# Mutating a minibinder against an Actinomycetota transcriptional repressor

The starting design was a 78-residue minibinder that lay against a transcriptional repressor from Actinomycetota, or possibly one domain of it.

Target sequence: MSIDEVLRAQDFRVTRARTLVWQVLDEAQSHLSAADILQRVHDYDESINSSSVYRALSLFAELELVRETRQGELSTWEPAHDDAVIHLRCELCDITIHFDAPTVNNLRKQVGNITNFTPTSIDVRISGVCESCSSAT

Starting binder sequence: MSLKAPLRASIEIRPKKSPEAAIRIYVYSDGSGRLETSLSSKEFRVDPDASPDDLMAQVTKAFLSFGKELREYFKKFQ

Backbone model:
């Protein structure tokens, strides 16, 4: 189901700002700040103002289509995933990649079983050395 | 005075309606692990050489081992 179909099913207007904000988030495969999102939206359409971007993010959060993560005072955004995703960070080059790990889905399921509360946000971060840095020694 | 192993992994589990009830799990490169709530902490062990996928399986097993305490913990935030 496309973002357009999701918005229409919830009786919201499909606007260019909403479409572009979603497209940027979907393409990024990473966490983006609002400033990052605005810059990338502007790469498609410079006429989109920052208030439209923030309103789209707020709407998507209300609809549970995106997840906001706070890192200190800075917020970052990503599409909400049912899949478990591990953030792998290389200690040498600081690249972050997403690793699809079914066992994080198992943890999410067990959290629901044990605590009996509404779905949770699970953030998994693991440090190591990427293959490129490991081979370059 | 004591030597500490570098942090290898962190897992944050945040309830949607009660963010103050968040659980943080830390795993260190020596295989030591700690599960922290706002009220207490629990220690566990993992294989220090575990792959990321295997690490998550072992963390899940540790989480389950604390299940009774975790259930009572979350009841306080309902």
């Amino acid at each position: 189901m496309s973002i357009d179909e999701v918005l229409r099913a919830q009786d919201f207007r499909v606007t260019r700002a909403r479409t572009l904000v979603w497209q940027v988030l979907d393409e990024a495969q990473s966490h983006l700040s609002a400033a990052d999102i605005l810059q990338r939206v502007h790469d498609y359409d410079e006429s989109i103002n920052s208030s439209s971007v923030y309103r789209a993010l707020s709407l998507f959060a209300e609809l549970e289509l995106v997840r906001e993560t706070r890192q200190g005072e800075l917020s970052t955004w990503e599409p909400a995933h049912d899949d478990a995703v591990i953030h792998l960070r290389c200690e040498l080059c600081d690249i972050t990649i997403h690793f699809d790990a079914p066992t994080v889905n198992n943890l999410r399921k067990q959290v629901g079983n044990i605590t009996n509360f509404t779905p949770t946000s699970i953030d998994v971060r693991i440090s190591g050395v990427c293959e490129s840095c490991s081979s370059a020694t | 005075m004591s030597l500490k192993a570098p942090l290898r992994a962190s897992i944050e589990i945040r309830p949607k309606k009660s963010p103050e009830a968040a659980i943080r799990i830390y795993v260190y490169s020596d295989g030591s692990g700690r599960l922290e709530t706002s009220l207490s902490s629990k220690e566990f062990r993992v294989d220090p050489d575990a792959s990321p996928d295997d690490l998550m399986a072992q963390v899940t097993k540790a989480f389950l081992s604390f299940g009774k305490e975790l259930r009572e913990y979350f009841k306080k935030f309902q």

The binder's first strand, from R8 to R14, ran alongside the target's S121–S127 strand, joined by backbone hydrogen bonds. Between the bonded positions, binder A9, I11 and I13 rested on target I126, V124 and I122. The binder's helix, from P52 to F74, covered a largely hydrophobic stretch that included target F99, L107, V111, I114 and F117. In the loop after the strand, binder K16 formed a salt bridge with target E64.

All structures and mutational effects here came from a prediction model, and none was measured. Each mutant was compared with its parent, the best design up to that point, and mutations always refer to the binder.

## 1. I11T/I13Y/R14Q

I11T/I13Y/R14Q was a predicted loss and was discarded. All three sites lay on the pairing strand, where I11 had packed against target V124 and I13 against target V111 and I122. The mutant could not be placed with confidence, so its contacts were unknown. A polar threonine and a bulky tyrosine may have suited this hydrophobic surface poorly, but no single mutation could be blamed.

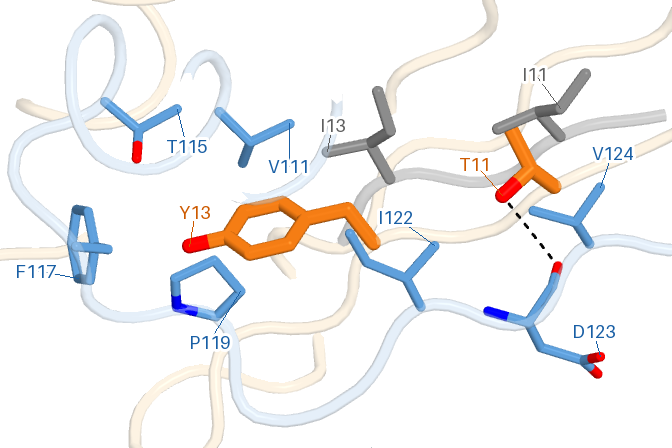
I13Y and I11T near target V111, I122 and V124, with old side chains in gray, new ones in orange and target residues in blue. These views use one predicted model apiece and draw its polar contacts as dashes; the discussion ignores those that don't recur across predictions.

## 2. I13R/R71F

I13R/R71F was computed to be unfavorable and was dropped. Again no reliable pose emerged. R71, on the helix, had leaned on target I114, a reasonable neighbor for phenylalanine. The likelier culprit was arginine at strand position 13, which would bring a charge between target V111 and I122.

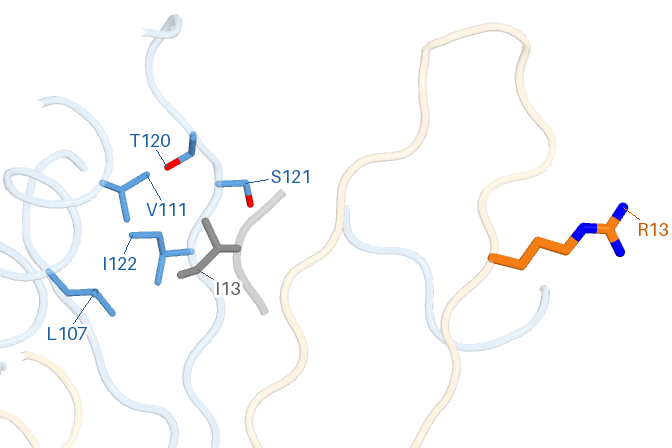
I13R, with the mutant laid onto the parent's pose, near target L107, V111 and I122.

## 3. R71E/F74N

R71E/F74N was predicted to be tolerated, and the parent stayed. Late in the helix, E71 touched target I114 as arginine had, suggesting that the contact did not depend on charge. N74 kept the phenylalanine's contacts with target T115 and F117 and added a hydrogen bond to the T115 backbone. The binder's K16 salt bridge disappeared without a net cost.

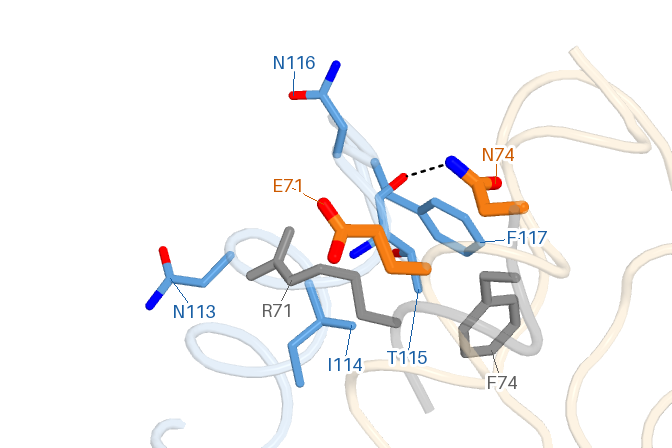
F74N and R71E beside target I114, T115 and F117.

## 4. R8Y/L64H

By the model, R8Y/L64H was about as likely to bind as the parent, which was retained. At the start of the strand, Y8 preserved the backbone bond to target S127 and added packing on target I126. On the helix, H64 still touched target I114 but no longer Q110. The K16 salt bridge was again absent.

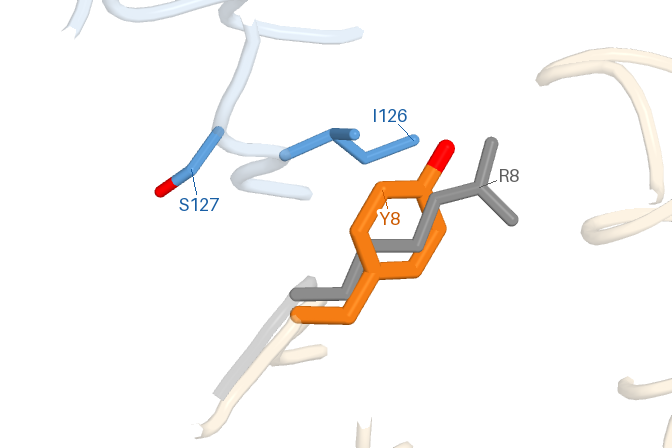
R8Y beside target I126 and S127.

## 5. E12P

E12P was predicted to be damaging and was rejected. Mid-strand E12 had shared a backbone hydrogen bond with target D123, although their side chains carried like charges. Proline removed that repulsion, yet the mutant had no dependable pose. Because proline lacks an amide hydrogen and restricts the backbone, it probably broke the strand pairing.

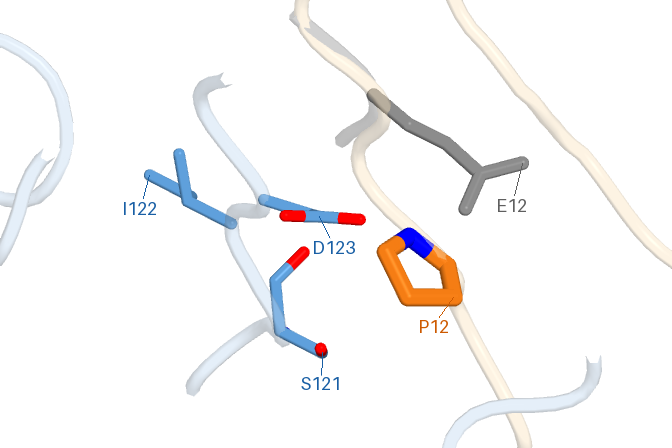
E12P, with the mutant laid onto the parent's pose, near target S121, I122 and D123.

## 6. S10P/R14Y/G67S

S10P/R14Y/G67S was expected to be a weaker binder and went no further. In the parent, S10 and R14 had paired with the backbone of target R125 and S121, while G67 on the helix only grazed target I114. The model found no convincing placement for the mutant. Another proline in the strand was the natural suspect, though the other two mutations may have contributed.

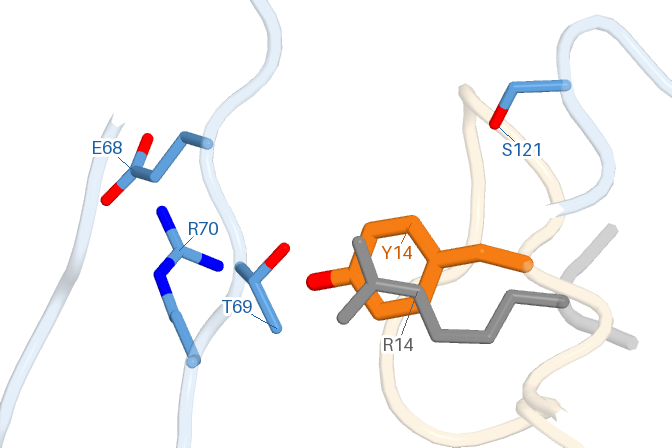
R14Y with target E68, T69, R70 and S121.

## 7. R8K/E12F

R8K/E12F was computed to be neutral and was not adopted. Both strand residues kept their backbone bonds, K8 to target S127 and F12 to target D123. Removing the like-charge pair brought no evident benefit. Compared with E12P, this suggested that position 12 mattered mainly for its backbone.

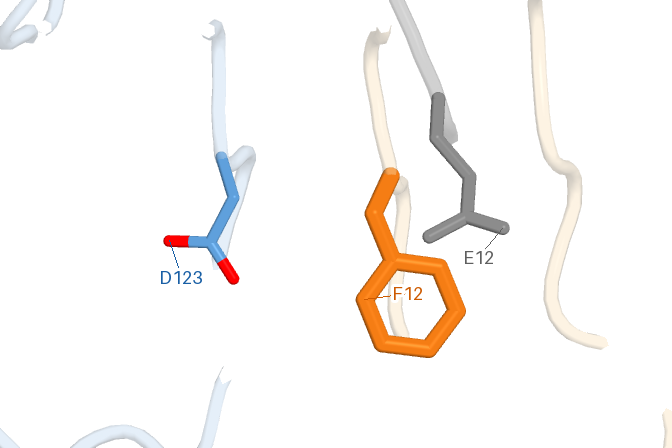
E12F opposite target D123.

## 8. S10A/A57V

S10A/A57V gave neither a predicted gain nor a loss, leaving the parent in place. A10 paired with the backbone of target R125 just as serine had, so the hydroxyl appeared dispensable. On the helix, the larger V57 turned a marginal contact with target T103 into real packing, to no clear effect.

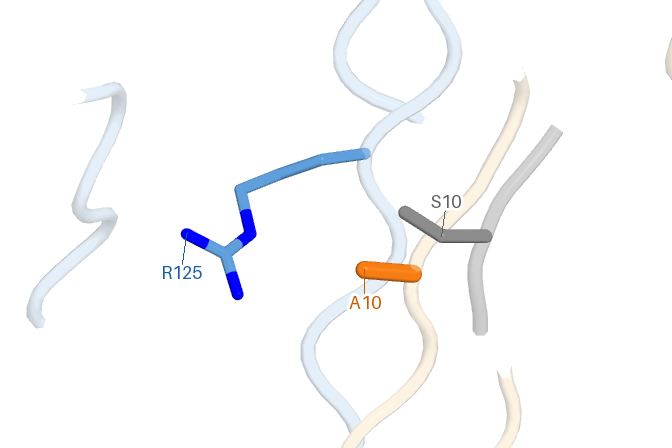
S10A opposite target R125.

## 9. L64S/F74N

The helix mutant L64S/F74N was predicted to be tolerated but did not replace the parent. S64 exchanged leucine's packing on target Q110 and I114 for a hydrogen bond to Q110, and N74 stayed against target T115 and F117. Binder F63 and L70 picked up contacts with target Q110 and I114 respectively, perhaps compensating, while the K16 salt bridge was lost.

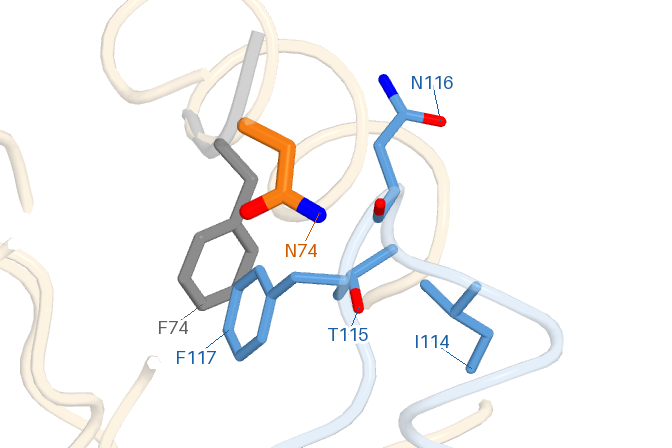
F74N near target I114, T115 and F117.

## 10. L3F

L3F left predicted binding essentially unchanged and was set aside. Position 3 lay in the binder's N-terminal loop, where neither leucine nor phenylalanine made a steady contact with the target. The larger side chain apparently had nothing to rest on. The distant K16 salt bridge was again missing.

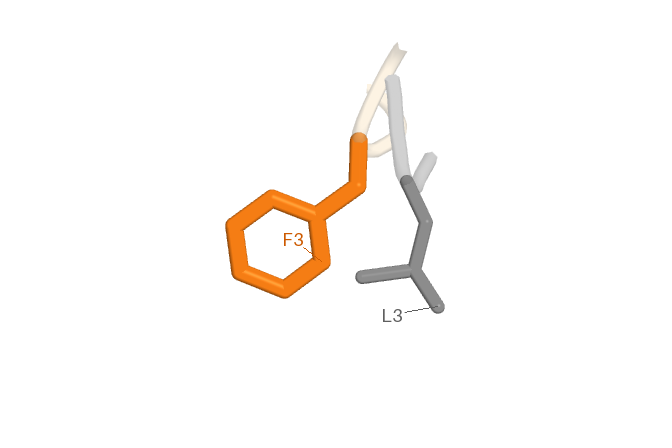
L3F, with no target residue close enough to be drawn.

## 11. M56I/L64V

M56I/L64V was a predicted gain and became the parent. On the helix, I56 kept methionine's contacts with target T103, V104 and L107 and reached I126 in place of V124. V64 touched target Q110 but not I114. Farther away, binder K16 gave up its salt bridge for packing and a backbone bond with target P119, and binder S18 met target F117, while binder F63 left target L107. The compact, branched side chains may have let the binder settle differently, but their effects were not separated.

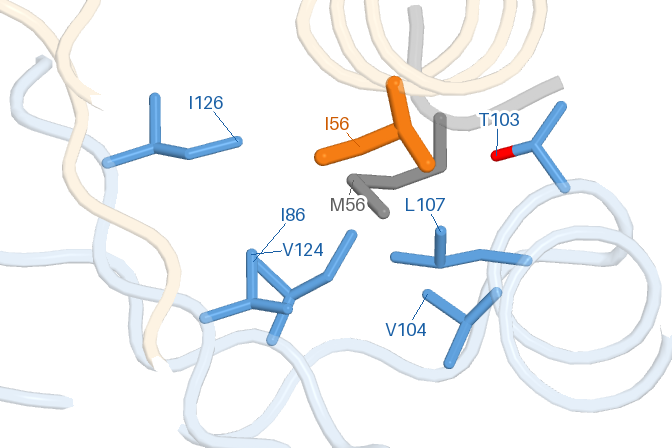
M56I among target T103, V104, L107, V124 and I126.

## 12. L7Y

L7Y was computed to be favorable and was carried forward. Just before the strand, leucine had only brushed target S127, whereas tyrosine packed on target I126. The binder's N-terminus also engaged, with M1 reaching target I95, I97 and C130. The aromatic ring plausibly anchored the loop where it could lie along the target.

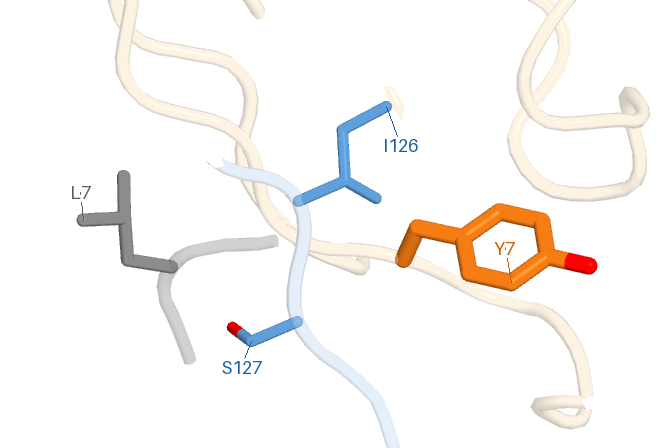
L7Y, with the old binder laid onto the new pose, beside target I126 and S127.

## 13. L3A

L3A was less likely to bind, by the model, and was discarded. In this parent, L3 had packed on target L88, R89, C90, S127, G128 and C130. Alanine made no lasting contact there, and binder M1 lost its contacts as well. A large hydrophobic side chain at position 3 now seemed necessary to hold the N-terminal loop down.

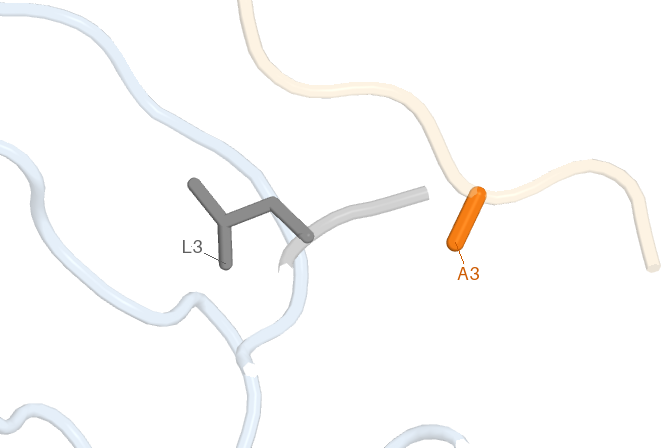
L3A, with the old binder laid onto the new pose and no target residue close enough to be drawn.

## 14. Y7L/D53E

Y7L/D53E was expected to bind more weakly, so the parent stood. Restoring leucine removed the packing on target I126, and binder M1 again lost its hold. Near the start of the helix, E53 touched target F99 just as aspartate had. Since this mirrored mutant 12 in reverse, the missing tyrosine was the probable cause.

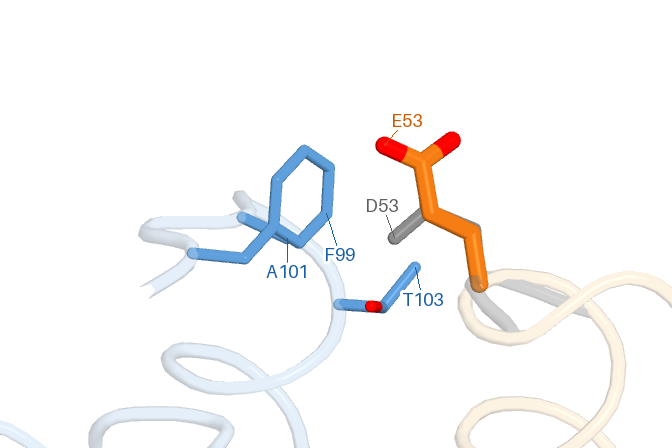
D53E, with the old binder laid onto the new pose, near target F99, A101 and T103.

## 15. L3F/P15L

L3F/P15L was predicted to be advantageous and became the parent. F3 filled the patch around target L88, C90 and G128, adding I97 and V129 while leaving S127. After the strand, L15 extended proline's contact with target F117 to T115 and P119. Binder R14 gained hydrogen bonds with target T120 and binder Y7 reached target L88, though binder S18, D53 and F63 each lost a packing contact.

L3F alone had been neutral in mutant 10, when the loop was unattached. It may have helped now that the loop was docked, but P15L could also account for the gain.

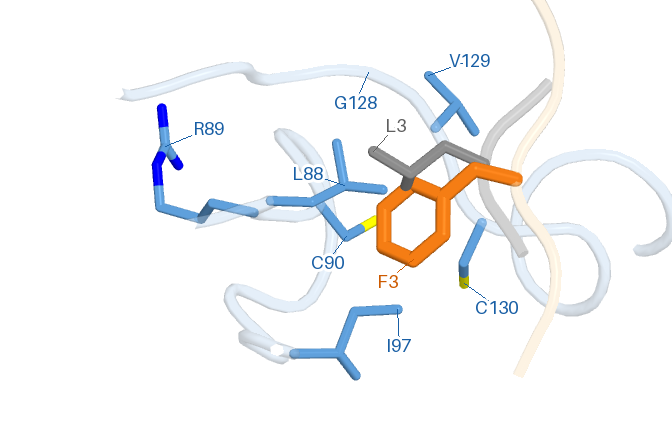
L3F with target L88, C90, I97, V129 and C130.

## 16. S10T/K16F/D53E

S10T/K16F/D53E was expected to be a stronger binder and was kept. T10 retained the backbone bond to target R125, and threonine generally favors strands. In the following loop, F16 replaced lysine against target F117, offering an aromatic partner. The longer E53 packed on target F99, which aspartate had only skimmed in this parent. These modest contact changes did not reveal which mutation mattered.

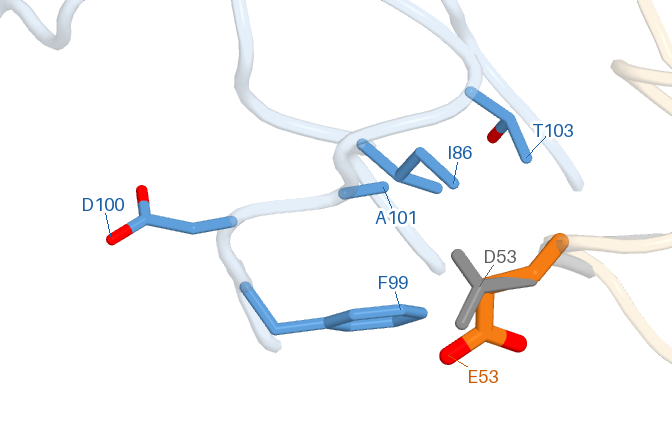
D53E near target I86, F99, D100, A101 and T103.

## 17. R14D/F63Y

R14D/F63Y was a predicted loss and was not retained. At the strand's end, D14 kept the bonds to target T120 and S121 and added another to S121. On the helix, Y63 still packed on target V111 and I114, reached Q110 and hydrogen-bonded to the V111 backbone.

Elsewhere, binder S2 bonded to target E131, and binder E12 gained a salt bridge with target R125 but approached the like-charged D123. Binder F74 lost target F117. The contacts did not readily explain the outcome, although aspartate's poor fit to strands or the cost of burying a hydroxyl might.

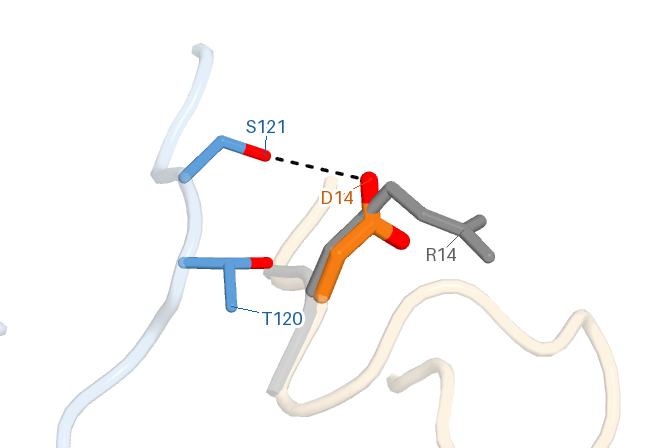
R14D beside target T120 and S121.

## 18. F16K/S18V

F16K/S18V was computed to make little difference, and the parent remained. In the loop after the strand, K16 left target F117 to pack on T118 and T120 and bond to the T118 backbone. V18 took over the F117 contact, where serine had made no steady one, so either position could apparently cover that ring. Binder S2 also bonded to target E131, and binder E12 sat near the like-charged target D123.

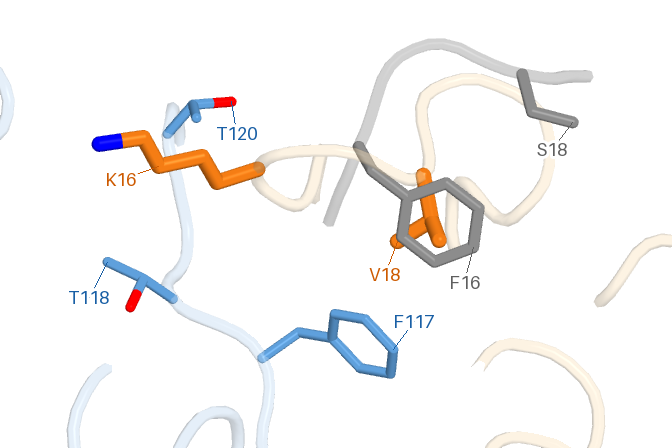
F16K and S18V near target F117, T118 and T120.

## The best design

Mutant 16 was the best overall, carrying L3F/L7Y/S10T/P15L/K16F/D53E/M56I/L64V. It had a confidently modelled interface and was predicted to be a far stronger binder than the starting design.

Final binder sequence: MSFKAPYRATIEIRLFKSPEAAIRIYVYSDGSGRLETSLSSKEFRVDPDASPEDLIAQVTKAFVSFGKELREYFKKFQ

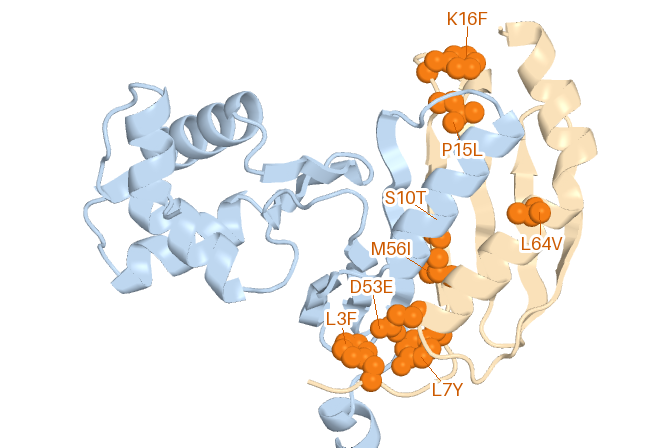
The whole final complex, with the target in pale blue, the binder in pale orange and side chains that differ from the start as orange spheres.

## What the target wants from a binder

The predictions favored an unbroken strand paired with target T120–S127. Binder positions 8, 10 and 12 worked mainly through the backbone and accepted varied side chains, while isoleucines at 11 and 13 covered target V124, I122 and V111.

They also favored hydrophobic contacts beyond both ends of that strand. At the N-terminus, this meant tyrosine at binder position 7 against target I126, and leucine or phenylalanine at 3 against target L88, C90 and G128. At the other end, the best design set L15 and F16 against target F117. Its helix placed I56 on target V104 and L107 and F63 on target V111 and I114. Binder positions 64, 71 and 74 tolerated polar residues, and the salt bridge to target E64 appeared dispensable.

The predictions argued against proline in the pairing strand, alanine at position 3 once the loop was docked, and a return to leucine at 7. Less certainly, because they came with other mutations, they disfavored charged or bulky polar residues at 13, as well as the pairing of aspartate at 14 with tyrosine at 63 despite its extra hydrogen bonds.